One lysine gives this site its character. It sits on a helix of the target, and in the starting model the backbone of the binder's longest loop, rather than its side chains, held onto it at several points. A contact of that kind depends on the shape of the loop, so a swap there can matter even when the side chain involved never meets the target. The target was a methyltransferase type 11 from Bacteroidota, possibly a single domain of a longer protein, and the binder was a nanobody. Every structure and every outcome described here was computed; nothing was measured at the bench.

Target sequence: MIKVFKTNVNHPTDSDYLLEKVLMEKYPGFKINFDLEDCDNILRMEGSDFSTNDVVVLLDSCGFLCEELE
Starting nanobody sequence: QVQLVESGGGLVQAGGSLRLSCTASGYGFTVPRMAWYRQAPGKERELVAAITIVGRIRYADSVKGRFTISRDNTKNTVSLQMDSLKPEDTAVYYCNALVAFRGRPGVYEFWGQGTQVTVSS

The two are predicted to dock like this:
Amino acid sequence: MIKVFKTNVNHPTDSDYLLEKVLMEKYPGFKINFDLEDCDNILRMEGSDFSTNDVVVLLDSCGFLCEELE
Amino acid sequence: QVQLVESGGGLVQAGGSLRLSCTASGYGFTVPRMAWYRQAPGKERELVAAITIVGRIRYADSVKGRFTISRDNTKNTVSLQMDSLKPEDTAVYYCNALVAFRGRPGVYEFWGQGTQVTVSS
């Protein structure tokens, strides 16, 4: 399952920290990356079935906006 | 399971300082947000300060410039340095944490038992 999100995570320090300390910890074994060169600051997640709303709530809890694309 | 252990309250004269500390103990989780709330007698519980795991901070207007929140992400410890204390700051202060568990859906909210802060004139 592959899902893509628009975010306001716009600095490599924040994206690296979120990836290492939050996303990879909660979703072990997922392929996860940010594309900050994209104007939408894309978050891509690939793994077993997961709730996209849980990802939105998780990023909100960390202080970031997050919206599932398509 | 997550336990919030608070410390640092007490009695202090106006103009004095106190430092509160709270640790989220356990394993298998991350803590996206930690915060301090307070409740004075006869009032609603109110947010004092919050800090996210990436260091984004929010303060209540009434404490800006006097209180400083910080966190140690390796220990999941949040601290509140309270300077220039006023009698109006007298309240029970509660530690609050938003917790995300490995492999479990959702984000969960936990509260400490509270610690009394009393500021005398």

Numbering ran straight along each chain as shown, not by an antibody scheme. The lysine was K26 of the target, and the backbone of F101, G103, R104 and G106 in the binder's CDR3 hydrogen-bonded to it. Beside it, R102 formed a salt bridge with E25. CDR2 lay over a greasier patch: I53 rested against Y17, V22 and C62, and V54 against L18 and F64. T52 and R56 used their side chains to hydrogen-bond to the target's backbone at C62 and G63. CDR1 added T30 near K21 and V22, and P32 against S61 and C62. The framework residue N73 hydrogen-bonded to Y17.

The first variant carried one swap, I to T at position 53 in CDR2. The isoleucine had filled the space between Y17, V22 and C62. In silico, the variant underperformed the parent sequence by a wide margin, and the model no longer placed the binder with confidence. Threonine is smaller and more polar, so it probably gave up nonpolar contact that this patch rewarded. I53 stayed.

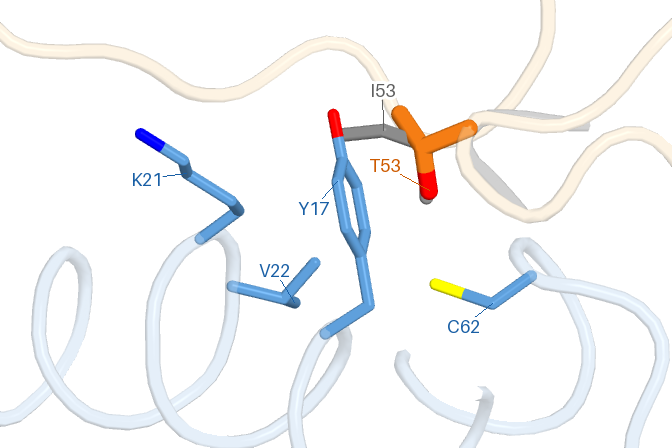
I53T, with the variant laid onto the earlier design's pose, near target residues Y17, K21, V22 and C62; the old side chain is gray, the new one orange and the target's residues blue. Here and below, any dashes link polar atoms that lie close in one sampled model; a bond that most other predictions lack is treated as absent in the text.

The next variant combined P to S at position 32, L to M at 98, A to P at 100 and P to Y at 105. P32 had touched S61 and C62, L98 had leaned on S61, and A100 and P105 had only grazed the target near K26. This variant also underperformed by a wide margin in silico, with no trustworthy pose. Four swaps together cannot be untangled, but adding one proline to CDR3 and removing another may have reshaped the loop that held K26. The parent sequence was unchanged.

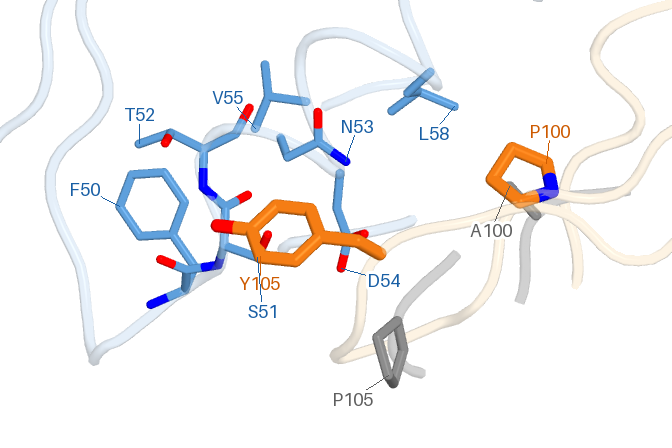
A100P and P105Y, with the variant laid onto the earlier design's pose, near target residues F50, S51, T52, N53, D54, V55 and L58.

Three swaps followed in CDR1 and CDR2: T to F at position 30, P to N at 32 and T to F at 52. The side chain of T30 had hydrogen-bonded to the backbone of K21, and that of T52 to the backbone of C62. In silico, the variant performed level with the parent sequence, which was kept. F30 still met V22, N32 gained a hydrogen bond to S61, and F52 spread over S61, C62 and G63. Against that, R56 lost its bond to G63, R102 its contact with P28, and G106 its bond to D54. The likeliest reading is a trade, with new contact paid for by lost polar anchors.

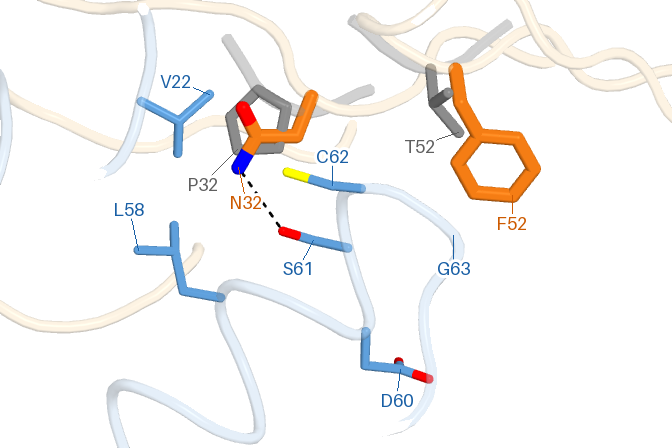
P32N and T52F near target residues V22, L58, D60, S61, C62 and G63.

The next variant made a single swap in CDR3, V to L at position 107. The valine had sat against V57 and L58. This variant outperformed the parent sequence in silico, and L107 was carried forward. The leucine met the same two residues, so the list of contacts did not explain the gain; its slightly larger nonpolar side chain may simply have filled the space better.

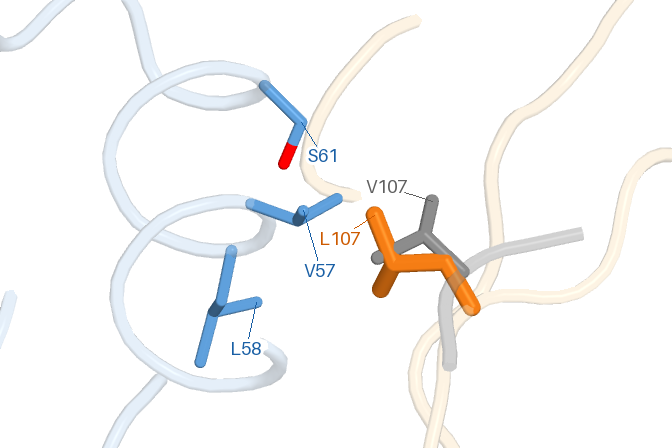
V107L near target residues V57, L58 and S61.

With L107 in place, the next variant swapped T to I at position 30, R to Q at 33 and R to P at 102. In the new parent sequence T30 touched E25, R33 came only marginally near S61, and R102 kept its salt bridge with E25 and its contact with P28. The variant fell far behind the parent in silico and lost its confident pose. Losing the salt bridge was the obvious suspect, but nothing here separated it from the other two swaps, so the cause stayed open.

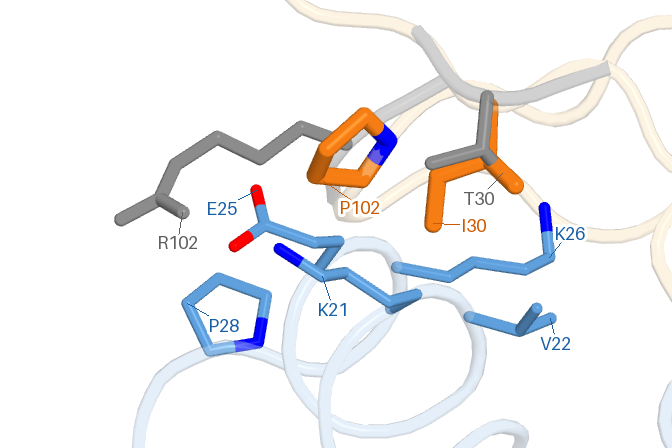
T30I and R102P, with the variant laid onto the earlier design's pose, near target residues K21, V22, E25, K26 and P28.

Another trio kept R to Q at position 33 and joined it to L to D at 98 and R to I at 104. L98 now made only slight contact with S61, while R104 reached K26 through its backbone. In silico, this variant too underperformed by a wide margin, without a reliable pose. The old contacts did not explain so large a drop: two of the side chains had hardly met the target, and the third position worked through its backbone. The parent sequence stood.

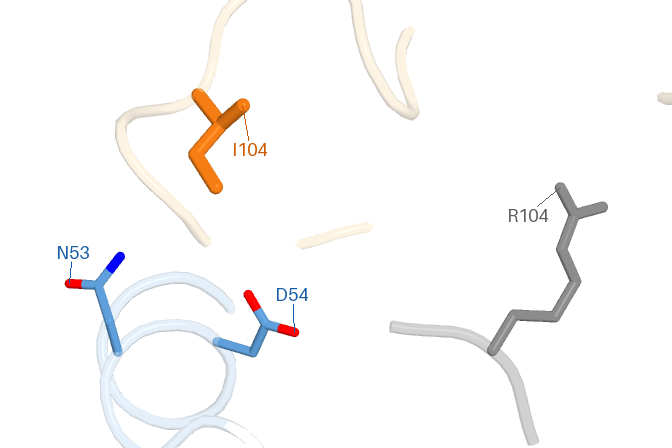
R104I, with the variant laid onto the earlier design's pose, near target residues N53 and D54.

The next variant brought back T to I at position 30 and R to P at 102, this time with G to Q at 103 and R to V at 104. At stake were T30's contact with E25, R102's salt bridge to the same residue, and the backbone bonds of G103 and R104 to K26. This variant outperformed the parent sequence in silico, and all four swaps were carried forward. I30 reached V22, E25 and K26, P102 still touched E25, and Q103 added contact with P28. Positions 103 and 104 kept their backbone bonds to K26, although G106 lost its own and P32 drifted from C62. The wider nonpolar contact of I30 may have helped, but the four shared the credit. The result also showed that the salt bridge could be given up in the right company.

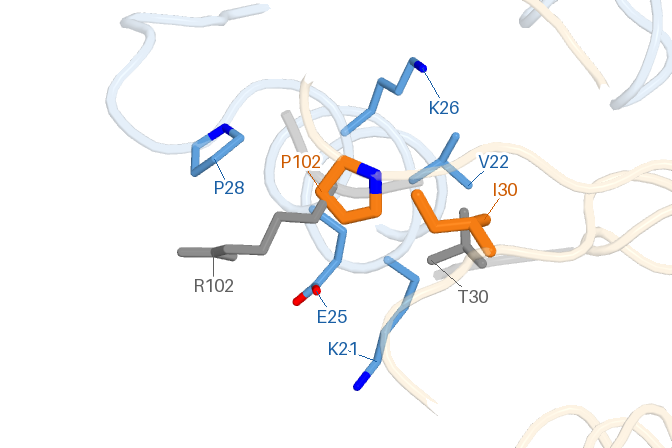
T30I and R102P near target residues K21, V22, E25, K26 and P28.

On this new parent sequence came R to Q at position 33, L to D at 98 and V to I at 104. R33 and L98 each made slight contact with S61, and V104 bonded to K26 through its backbone. In silico, the variant underperformed by a wide margin, and the pose was again uncertain. V to I is a gentle change, from one branched nonpolar side chain to a slightly larger one, so suspicion fell more naturally on the other two. The contacts could not decide between them.

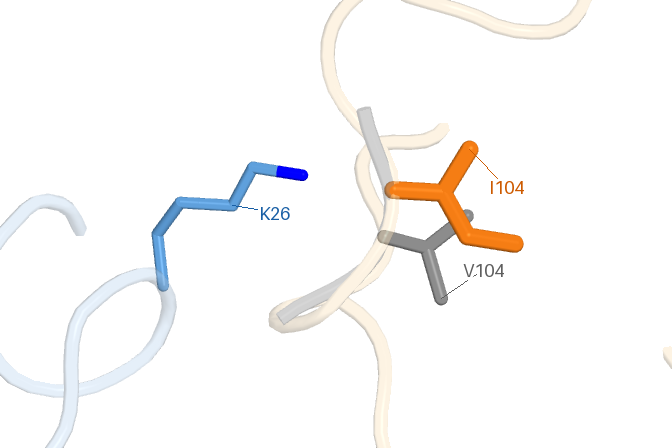
V104I, with the variant laid onto the earlier design's pose, near target residue K26.

Next came P to L at position 32, R to G at 56 and G to A at 106. P32 touched S61, R56 hydrogen-bonded to the backbone of G63 and lay along F64, and the backbone of G106 bonded to D54. The variant trailed the parent far behind in silico, with no dependable placement. Glycine has no side chain with which to replace the arginine's hydrogen bond, which probably contributed, though the other two swaps were not cleared.

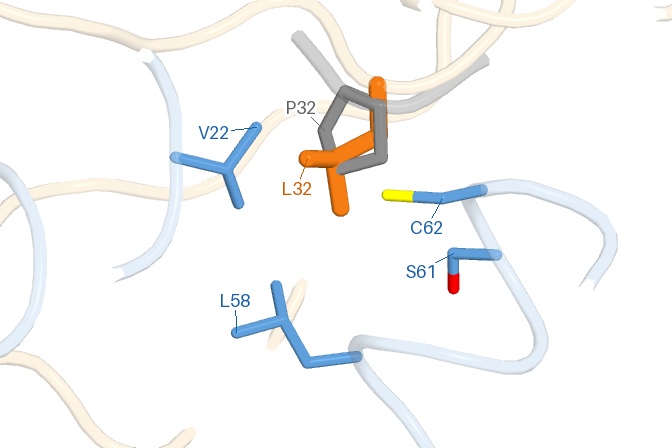
P32L near target residues V22, L58, S61 and C62.

The following variant paired L to D at position 98 and V to I at 104 once more, now with G to D at 28 and with R33 left alone. G28 had no steady contact with the target; L98 and V104 were as before. This variant outperformed the parent sequence in silico, and D28, D98 and I104 were carried forward. D98 hydrogen-bonded to S61, I104 kept the backbone bond to K26, P32 regained C62, and D28 still met nothing. A polar partner for the serine is a plausible source of the gain. The comparison also pointed to R33Q as the harmful swap in the earlier trio, unless D28 had made the difference.

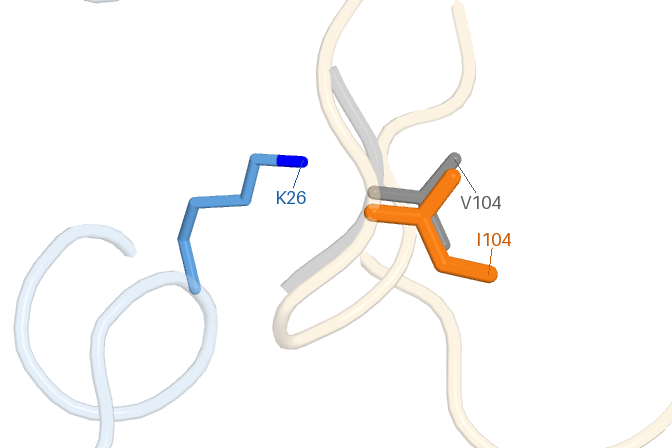
V104I near target residue K26.

Four swaps came next: R to G at position 33, V to K at 54, R to L at 56 and A to R at 100. V54 lay against L18 and F64, R56 held the backbone of G63, A100 touched K26, and R33 only brushed S61. The variant underperformed by a wide margin in silico, and its pose was not credible. A charged lysine in place of valine probably suited the nonpolar L18 and F64 poorly, but it was one of four changes.

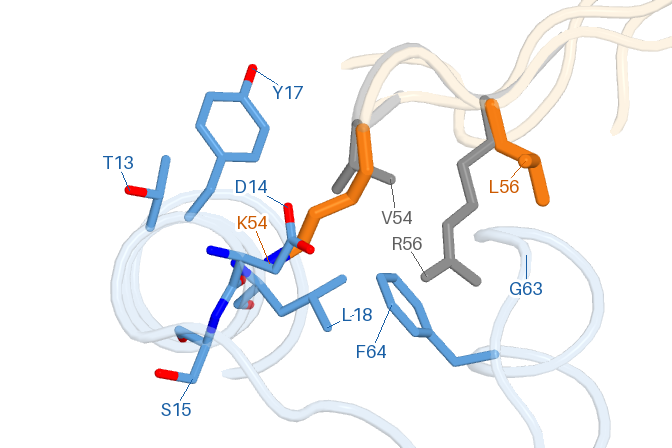
V54K and R56L, with the variant laid onto the earlier design's pose, near target residues T13, D14, S15, Y17, L18, G63 and F64.

Three swaps in CDR3 followed: A to L at position 100, G to A at 106 and L to Y at 107. A100 touched K26, the backbone of G106 bonded to D54, and L107 sat against V57. In silico, the variant fell far short of the parent, again without a confident pose. Each swap added bulk, and the loop may not have had room for it all. Which one mattered most was not resolved.

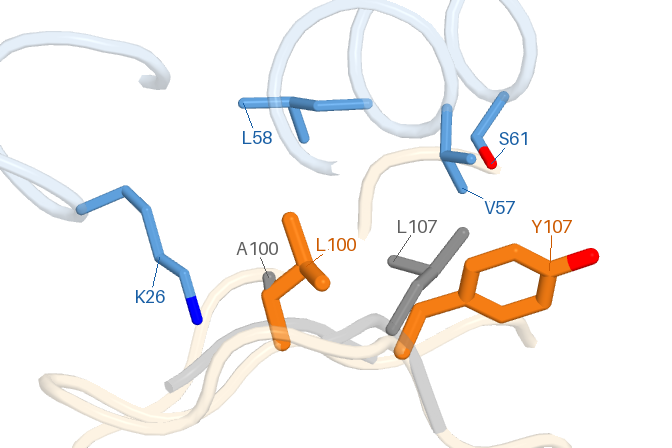
A100L and L107Y near target residues K26, V57, L58 and S61.

A wider set then changed P to L at position 32, T to I at 52, D to R at 98 and F to Y at 101. P32 touched S61 and C62, T52 bonded to the backbone of C62, D98 bonded to S61, and F101 held K26 through its backbone. This variant underperformed by a wide margin in silico, and the predicted placement broke down. Isoleucine cannot make the hydrogen bond that T52 made, though the level result with F52 had suggested that this loss alone need not be ruinous.

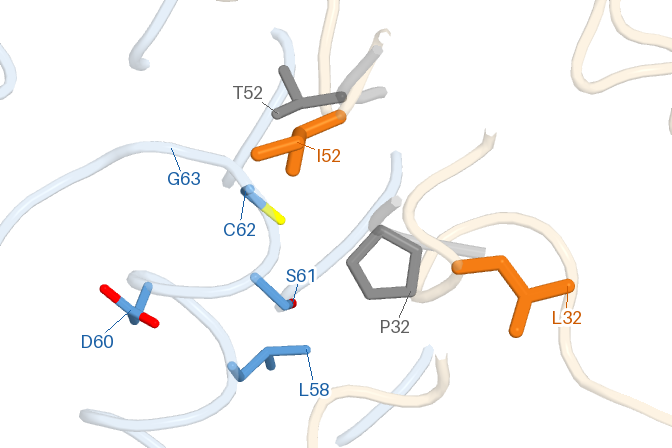
T52I and P32L near target residues L58, D60, S61, C62 and G63.

P to L at position 32 then returned with T to Y at 52 and L to M at 107. The old residues met S61 and C62, the backbone of C62, and V57 respectively. In silico, the variant again lagged far behind, with no secure pose. Leucine at 32 had now appeared in several failing sets, always in company. Its bulkier, more flexible side chain may have suited the spot less well than the compact proline, but that remained a suspicion.

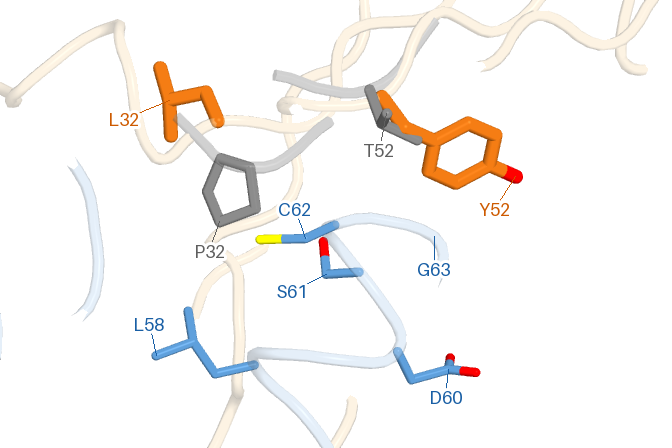
T52Y and P32L, with the variant laid onto the earlier design's pose, near target residues L58, D60, S61, C62 and G63.

The next variant returned to position 53 with a single swap, I to A. The isoleucine still touched Y17, V22 and C62. The variant underperformed by a wide margin in silico. A53 found no steady partner on the target, and the damage spread: P32 lost C62, R56 lost its bond to G63, and P102 lost E25. Alanine is nonpolar but small, so the fault most likely lay in missing bulk, which also fits the earlier threonine.

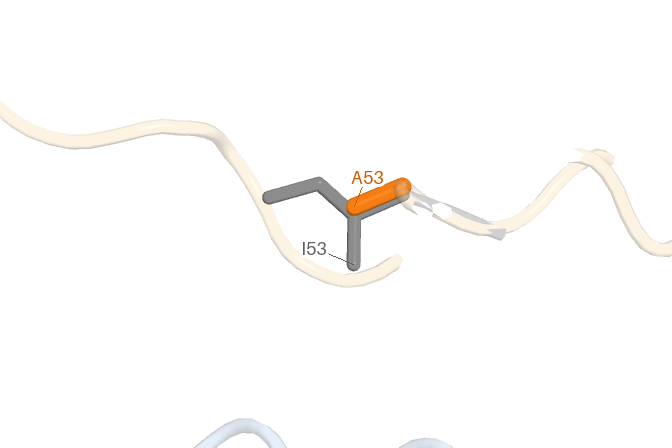
I53A, with the old binder laid onto the new pose; no target residue is close enough to be drawn.

Another single swap put H in place of T at position 52, where the threonine had bonded to the backbone of C62. The variant underperformed the parent sequence in silico, plainly but without the collapse seen elsewhere. H52 bonded to the backbone of S61 and G63 and touched C62 and G63. On contacts alone it looked no poorer, so they did not explain the drop; the larger ring may have fitted less neatly. T52 stayed.

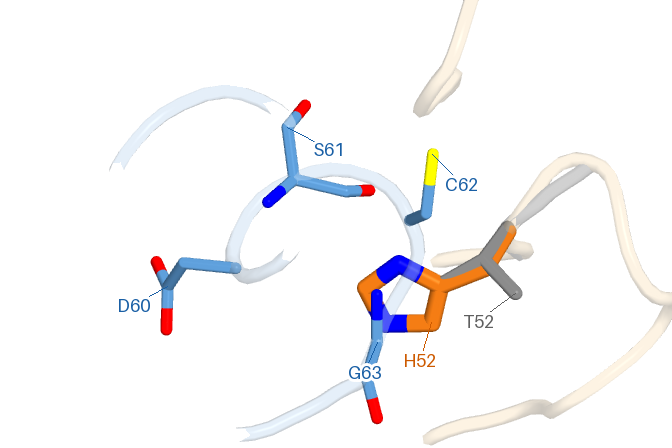
T52H near target residues D60, S61, C62 and G63.

The best design overall was therefore the parent sequence that had gained D28, D98 and I104, on top of I30, P102, Q103, V104's replacement site and L107. It was predicted to outperform the starting nanobody by a wide margin, with a confident modelled interface.

Best design sequence: QVQLVESGGGLVQAGGSLRLSCTASGYDFIVPRMAWYRQAPGKERELVAAITIVGRIRYADSVKGRFTISRDNTKNTVSLQMDSLKPEDTAVYYCNADVAFPQIPGLYEFWGQGTQVTVSS

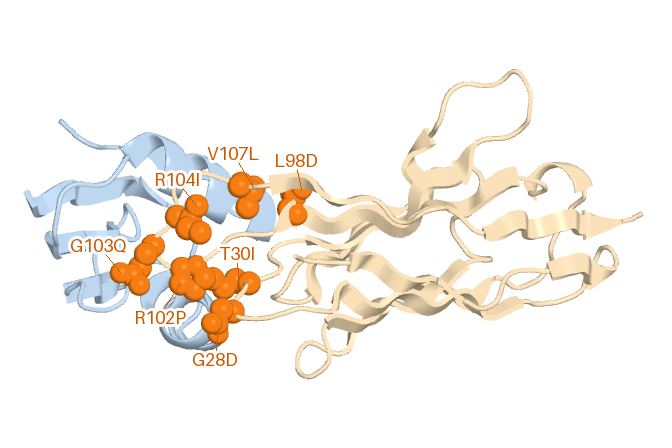
The whole final complex, with the target pale blue, the binder pale orange and the side chains that differ from the start as orange spheres.

What, then, did this target want from a binder? The clearest lesson came from position 53, where single swaps isolated the effect: the predictions favored a bulky nonpolar side chain against Y17, V22 and C62, and neither threonine nor alanine would do. At 52 they favored the small, hydrogen-bonding threonine over histidine; phenylalanine was tolerated in one combination. At 107 they favored leucine over valine beside V57 and L58, while tyrosine and methionine appeared only in failing groups.

Other lessons carry more doubt. Isoleucine at 30 and aspartate at 98, facing S61, belonged to improving sets, yet each also appeared in a failing set that included R33Q. Keeping R33 looked prudent, although its direct contact was slight. So did keeping R56, whose side chain held the backbone of G63, and a nonpolar V54 near L18 and F64. Around K26, the predictions favored preserving the CDR3 backbone: side chains at 102, 103 and 104 could change, but sets that altered A100 or G106 failed. The things to avoid were shrinking I53, putting charge at 54, and crowding several untested swaps into one variant, which hides the cause of whatever follows.